Designing a nanobody against a SnoaL-like domain-containing protein

The target is a SnoaL-like domain-containing protein from Gemmatimonadota: MAPPDPHRAVIDRYLAAYNGFNVPGMLEVLHPEVEFRNLAGGEVTAEAHGRAEFRALAERAVTLFRSRRQAVRGYRAEGERAWITVEYEGVLAADLGPELRAGDTLRLTGRSTFVFRDGLIAELVDES

The starting nanobody, numbered sequentially along its chain, is: QVQLVESGGGLVQAGGSLRLSCAASGSNIIFNIMGWYRQAPGKQREVVATSTSQGRTDYADSVKGRFTISRDNDKNTVDLQMNNLKPEDTADYYCRATLYISKSYHVDYWGQGTQVTVSS

A model of the two together, with the target as the first chain:
């Protein structure tokens, strides 16, 4: 059995914190200068520059869900870069639009790209 | 629920200025991105300027140095100050607000638009 990839271990900590609504835990694995972007259909729908902006985004995102979970289905790493395929499930806490109602379950397959610096996540791109 | 209402459009001579304002109502949501788009007759809608909830701004090359976007998260407004207007700026201007939920899930809200006409 090969030893765990240290980048995979950091990603697992990030996702466990995400799934547990643990924003401080998510921040612990982020570089102070972290760059985050979410792409939906090629368009940026959210971005954060540095931990403080990421915290604000993450704290707000927590309020939108009763539960949420990302589960890794694929993993690949090259140098200081890693990327994952995830199965995503989330249950909305609020009405956000005609087709996005409180109690609705959101499901999708997504991809995340990670760039590491000093053992921390310095860049995160989520896309789907 | 959420409604975006634009104001401030009108007729102005080239070289003049206008200030567009957009107010979001029906929610206390702080949108991840708010911005202004425009569409001239016979053309595709194009981005003019955007602002994140943290105050980061971006501008189309054609308006840099002439237009300034500003945003007030407490009032849930986004304004566009347009200086040194040119006939090429003539268009319907639309306010857009994007609420990021997760991954591909997001909601875009659009205003009904306000007309800007720049005469030579």
């Amino acid at each position: 059995m090969a030893p765990p990839d240290p980048h995979r271990a950091v990603i697992d900590r990030y996702l466990a914190a995400y799934n547990g609504f643990n924003v401080p835990g998510m921040l612990e694995v982020l570089h102070p200068e972290v760059e985050f972007r979410n792409l939906a259909g090629g368009e940026v729908t959210a971005e954060a520059h540095g931990r403080a902006e990421f915290r604000a985004l993450a704290e707000r995102a927590v309020t939108l869900f009763r539960s949420r979970r990302q589960a890794v289905r694929g993993y690949r790493a090259e140098g200081e870069r890693a990327w994952i395929t995830v199965e995503y499930e989330g249950v909305l806490a609020a009405d956000l639009g005609p087709e996005l109602r409180a109690g609705d379950t959101l499901r999708l397959t997504g991809r995340s790209t990670f760039v590491f610096r000093d053992g921390l996540i310095a860049e995160l791109v989520d896309e789907s | 629920q959420v409604q975006l209402v634009e104001s401030g459009g009108g007729l102005v001579q080239a070289g003049g200025s206008l200030r567009l304002s957009c107010a979001a109502s029906g929610s206390n949501i702080i949108f991840n991105i708010m911005g202004w788009y425009r569409q001239a007759p016979g053309k595709q809608r194009e981005v003019v300027a955007t602002s994140t909830s943290q105050g980061r701004t971006d501008y189309a090359d054609s308006v840099k140095g002439r237009f300034t976007i500003s945003r007030d998260n407490d009032k849930n407004t986004v304004d566009l100050q347009m200086n040194n207007l040119k006939p090429e700026d003539t268009a319907d201007y639309y306010c857009r607000a994007t609420l990021y939920i997760s991954k591909s899930y997001h909601v875009d809200y659009w205003g009904q638009g306000t007309q800007v006409t720049v005469s030579s």

All structures and outcomes here are computed predictions, plausible but untested by experiment.

The first candidate makes the substitution I30L in CDR1 and is about as good a predicted binder as the start, which stays the running best. The backbone of I30 hydrogen-bonds to target R60, whereas leucine only grazes that residue. The bond therefore seems dispensable.

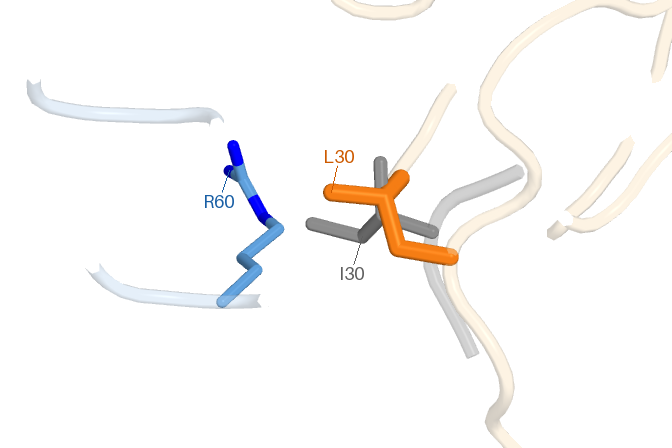
I30L beside target R60, with the old side chain in gray, the new one in orange and the target in blue. Only one of the repeated predictions is pictured each time, with dashes for its possible hydrogen bonds; some don't hold up in repeat predictions, and the text doesn't count them.

Combining R56D in CDR2 with V107L in CDR3 gives a poorer predicted binder. R56 lies against target H49 and forms a salt bridge with E53, while aspartate puts a negative charge near the target's E47 and E53. Repulsion plausibly outweighs the closer fit of L107 against target L96 and L100, although the substitutions are not tested separately.

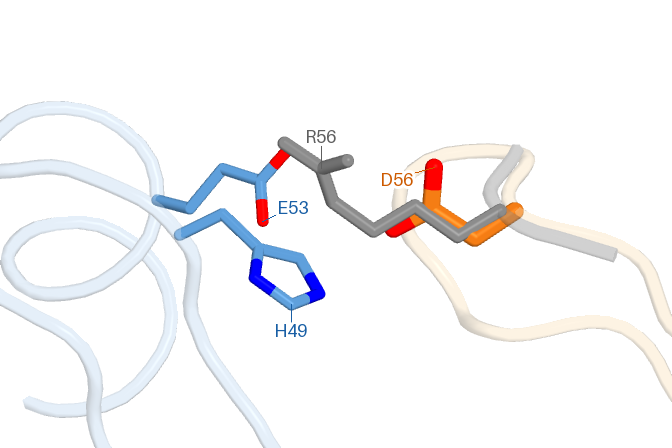
R56D with target H49 and E53.

With I33P in CDR1 and S102G in CDR3, the nanobody is a poorer predicted binder. Proline still touches target T45, but glycine gives up the serine's packing against target F65 and Y88 and its hydrogen bond to Y88. Both substitutions also alter backbone flexibility, so either could disturb its loop.

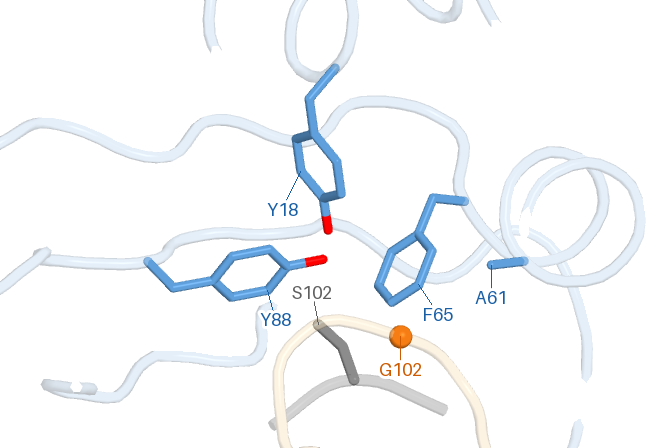
S102G among target Y18, A61, F65 and Y88.

At the same positions, I33A and S102L also make a poorer predicted binder. Alanine no longer reaches target T45. Leucine rests against target F65, Y88 and L108, but its side chain cannot hydrogen-bond to Y88. The added hydrophobic contact apparently does not cover these losses.

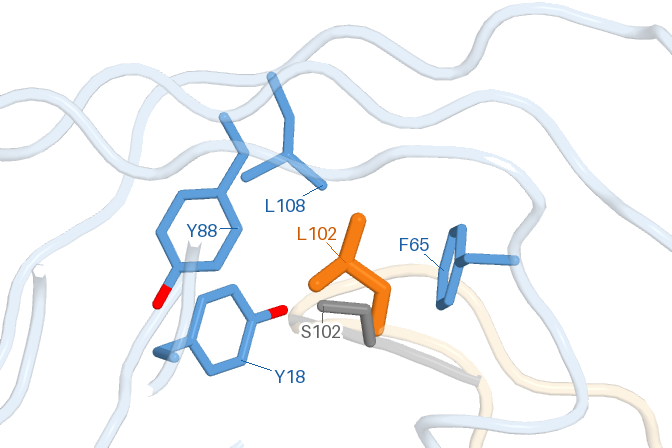
S102L with target Y18, F65, Y88 and L108.

The next candidate joins I30E to Y100Q and I101Y in CDR3, and it is a far poorer predicted binder. E30 gains a salt bridge with target R60. Q100 hydrogen-bonds to target N38 and T45 but loses the ring's contact with L57, while Y101 leaves target L64 and F65 and reaches L106. The new polar bonds may be a poor trade for the original nonpolar fit.

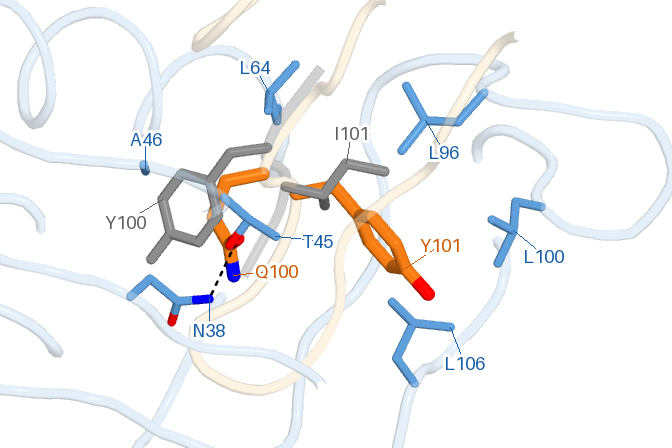
I101Y and Y100Q with target N38, T45, A46, L64, L96, L100 and L106.

Together, L99Y, Y105G and Y109W in CDR3 yield a much poorer predicted binder. Y99 gains packing against target L64 and L96. Glycine, however, removes the ring that lay on target L106 and L108, and the hydrogen bonds from Y105 and Y109 to the target backbone, at R107 and L96 respectively, disappear. Binder K103 and S104 lose backbone hydrogen bonds too, suggesting a wider disturbance of the loop.

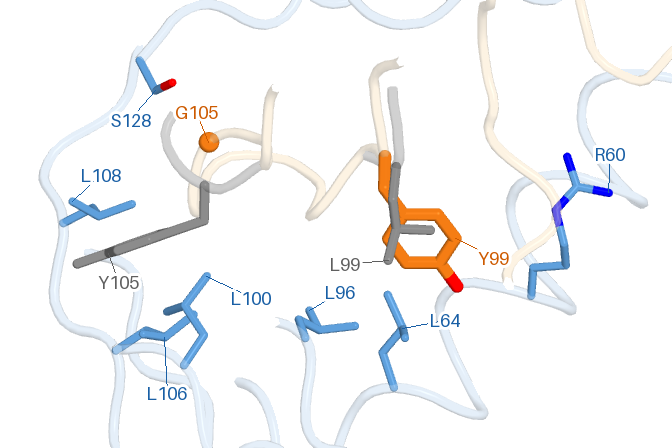
Y105G and L99Y with target R60, L64, L96, L106 and L108.

A candidate carrying N32H and I33H in CDR1, along with R56M, is a far poorer predicted binder. Neither histidine settles against the target strand around T45, and neutral methionine cannot keep the salt bridge to target E53. This again suggests that R56 is useful, though the histidines may share the blame.

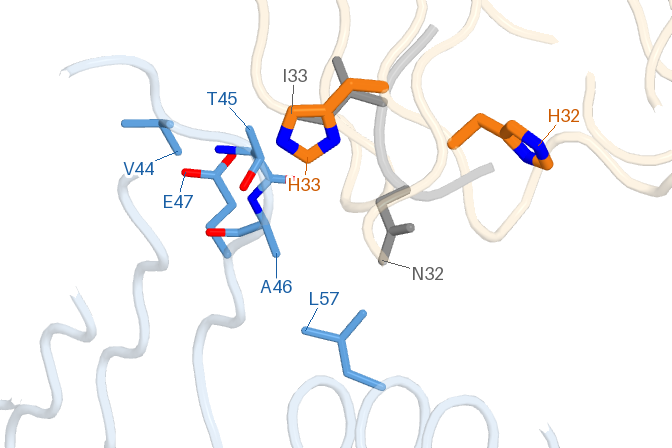
I33H and N32H near target V44, T45, A46, E47 and L57.

Q54G in CDR2, with S104G and Y105V in CDR3, makes neither a better nor a poorer predicted binder, and the start remains the running best. The glycines largely let go of target E53 and S128. Valine loses the hydrogen bond to the backbone of target R107 but still covers L106 and L108. None of the replaced side chains appears essential.

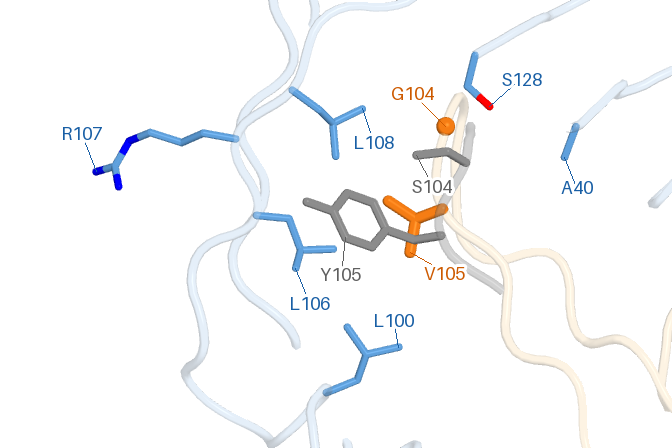
Y105V and S104G with target L106, R107, L108 and S128.

The combination of I33V, S104T and Y105L is a poorer predicted binder. V33 keeps contact with target T45, and L105 with target L106 and L108. T104 adds packing but loses its backbone hydrogen bond to target S128, as binder K103 does to target N38. The previous candidate lost these bonds without penalty, so the contacts do not readily explain the difference.

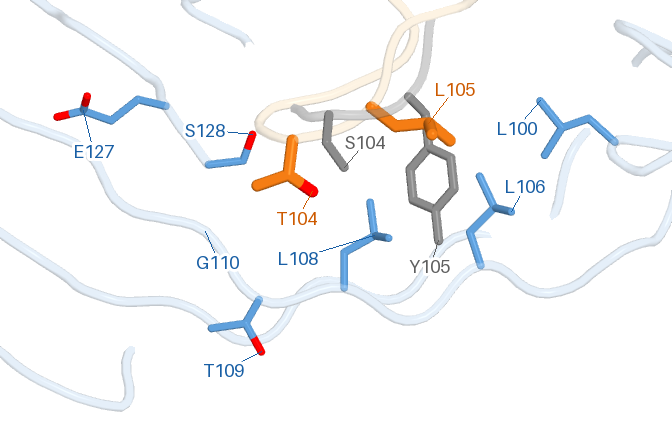
S104T and Y105L with target L106, L108, G110 and S128.

Introducing I101R, Y105V and Y109D produces a far poorer predicted binder. The nanobody cannot be placed reliably on the target, so its new contacts are unknown. Since Y105V was tolerated earlier, suspicion falls on the new charges, especially as I101 had sat among the target's hydrophobic L64, F65, L96 and L100.

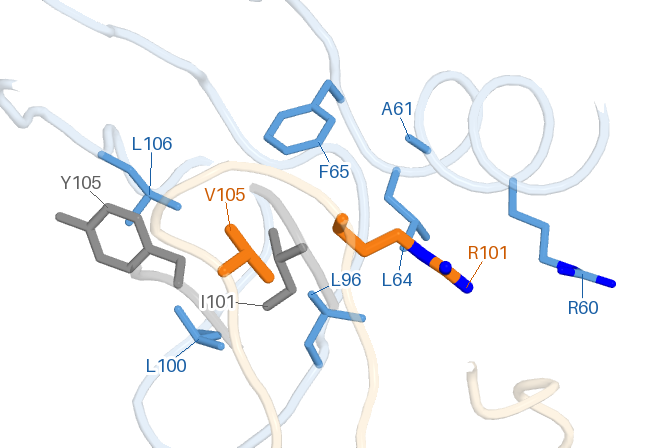
I101R and Y105V with target L64, F65, L96, L100 and L106.

On its own, Y109L gives a poorer predicted binder. The tyrosine's hydrogen bond to the backbone of target L96 goes, and leucine finds no lasting contact. Binder S102 also loses its contact with target F65 and its bond to Y88, so Y109 may help position the rest of CDR3.

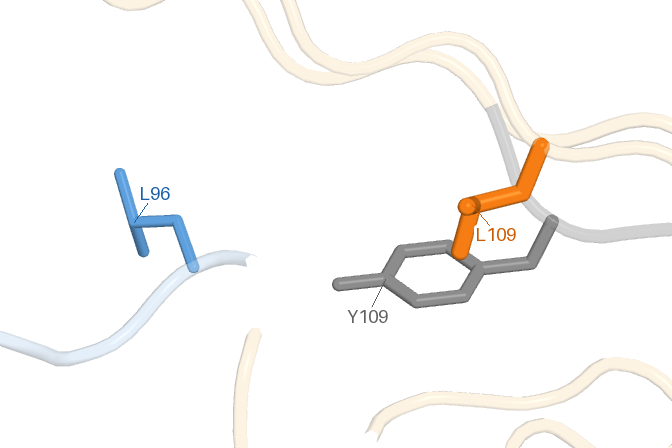
Y109L beside target L96.

The single substitution N32Y likewise makes a poorer predicted binder. Asparagine only brushes target T45, A46 and L57, and the larger tyrosine gains no stable hold. The cost may be indirect, since binder K103 loses its hydrogen bond to target S112 and its packing against D126, but the contacts offer no firm explanation.

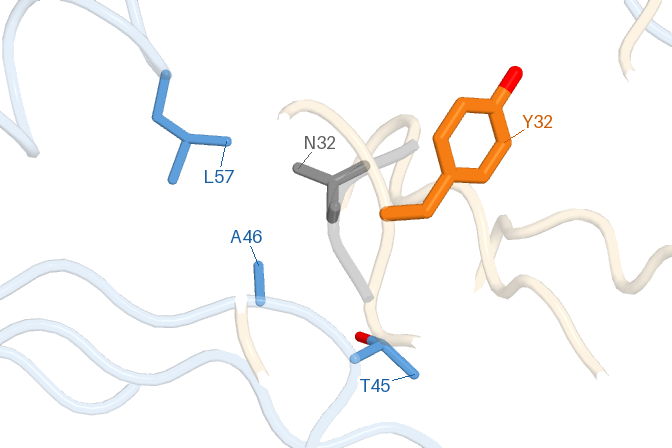
N32Y with target T45, A46 and L57.

With H106Q in CDR3, the candidate is a poorer predicted binder. Both side chains touch target T45. Nearby, binder K103 shifts from target Y88 and L108 toward V86 and G110, and binder S104 loses its bond to target S128. Histidine may support the loop's shape, though this is uncertain.

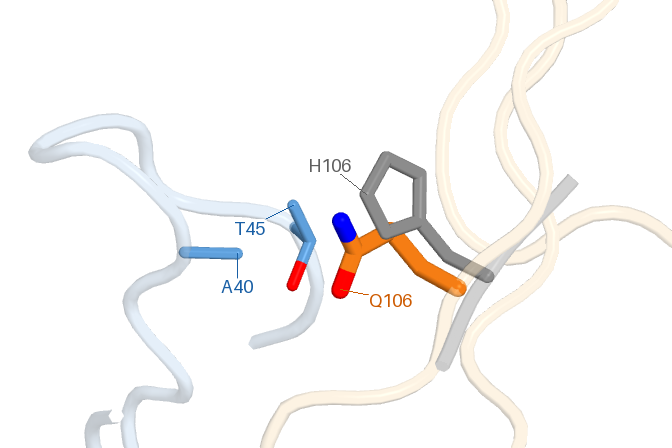
H106Q with target A40 and T45.

L99F alone gives a better predicted binder and becomes the running best. Where leucine only skimmed target R60 and L96, the larger ring lies against both and against L64. It plausibly fills space between the leucines and the arginine's nonpolar stem. Binder K103 loses the same contacts as with N32Y, so those losses need not be decisive. The similar L99Y may have been let down by its companion substitutions or by its hydroxyl.

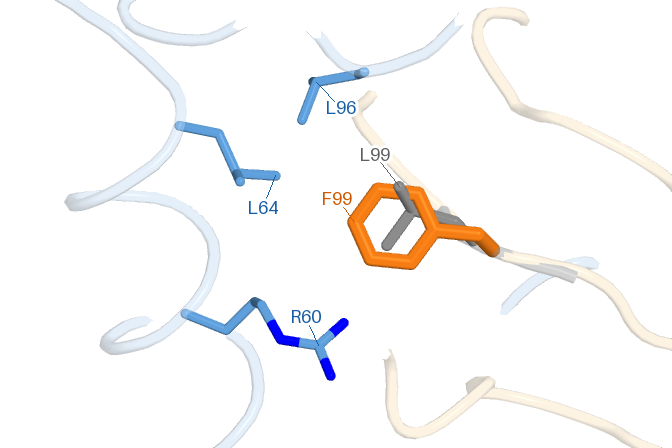
L99F with target R60, L64 and L96.

Adding K103E in CDR3 to this running best makes a far poorer predicted binder. Lysine forms a salt bridge with target D126, hydrogen-bonds to Q70 and runs along Y88 and L108. Glutamate keeps the backbone bond to target N38 but sets a negative charge beside D126. This isolated change strongly suggests that the pocket favors a positive charge.

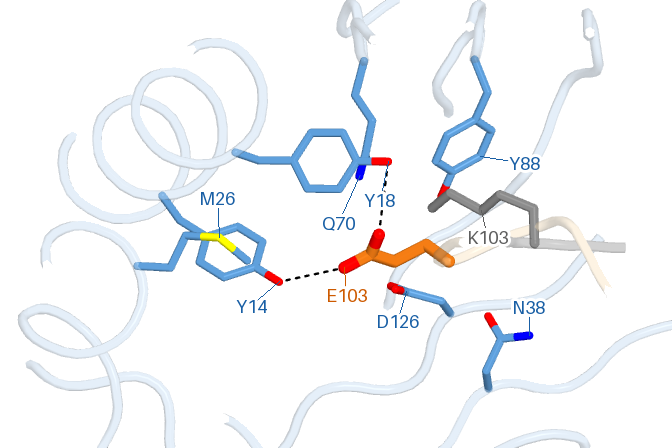
K103E with target N38, Q70, Y88 and D126.

The pair N32D and K103R yields a better predicted binder, and both join F99 in the running best. D32 turns a marginal contact with target R60 into a salt bridge. R103 retains the salt bridge to target D126 and the bond to Q70, while adding hydrogen bonds to S112 and the backbone of R111 and E127. Arginine's broad, donor-rich tip seems suited to this polar pocket, but either substitution could account for the gain.

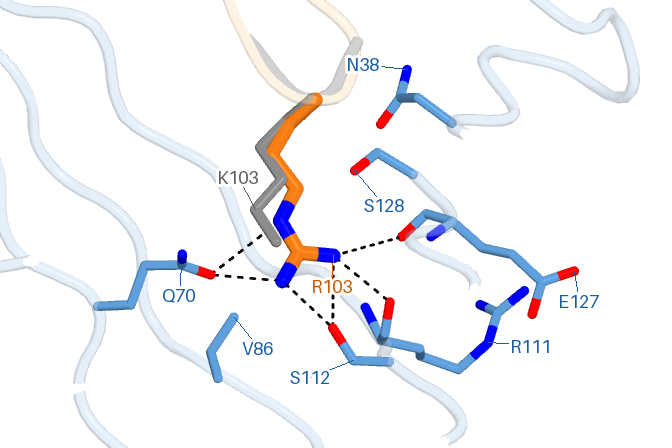
K103R with target N38, Q70, R111, S112 and E127.

Building on that design, Q54G with T98I and Y105S in CDR3 makes a better predicted binder, and all three are kept. I98 lies against target T45 as threonine did, with a more hydrophobic surface. G54 mostly withdraws from target E53, and S105 from target L106 and L108. Elsewhere, binder D32 meets target A46, and binder T52 and R56 engage target E47 more closely. The smaller residues may let the loops settle, but no single substitution can be credited.

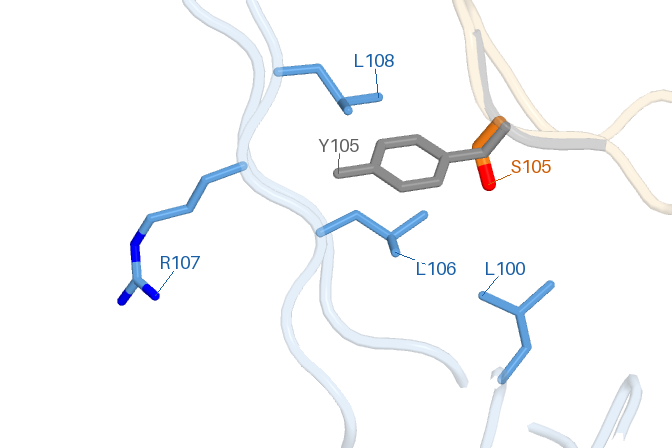
Y105S with target L100, L106, R107 and L108.

The overall best carries N32D, Q54G, T98I, L99F, K103R and Y105S, and is a far better predicted binder than the start, with a confidently modelled interface: QVQLVESGGGLVQAGGSLRLSCAASGSNIIFDIMGWYRQAPGKQREVVATSTSGGRTDYADSVKGRFTISRDNDKNTVDLQMNNLKPEDTADYYCRAIFYISRSSHVDYWGQGTQVTVSS

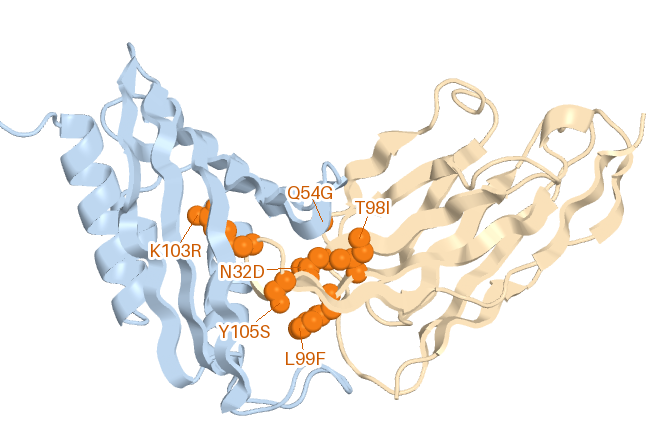
The whole final complex, with the target in pale blue, the binder in pale orange and the side chains that differ from the start as orange spheres.

Against this target, the predictions favor a CDR3 that combines a positive anchor with close nonpolar packing. Binder position 103 calls for a long basic side chain facing target D126, arginine in the best design. Before it, the favored residues are phenylalanine at 99 against target R60 and L64, tyrosine at 100 over target N38, T45 and A46, and isoleucine at 101 among target L64, F65 and L96. A small hydroxyl-bearing serine at 102 bonds to target Y18 and Y88.

Around this core, the predictions favor complementary charges: binder R56 with target E47 and E53, binder D32 with target R60, and binder R96, which was never varied, with target E43. Binder I33, I98 and H106 cover target T45, while binder positions 54 and 105 can be small.

The predictions argue most clearly against an acidic residue at binder position 103, and also against a bulky ring at 32, glutamine at 106 and leucine at 109. With less certainty, because the substitutions came in groups, they disfavor removing the positive charge at 56 or replacing the binder's I33, Y100, I101 or S102.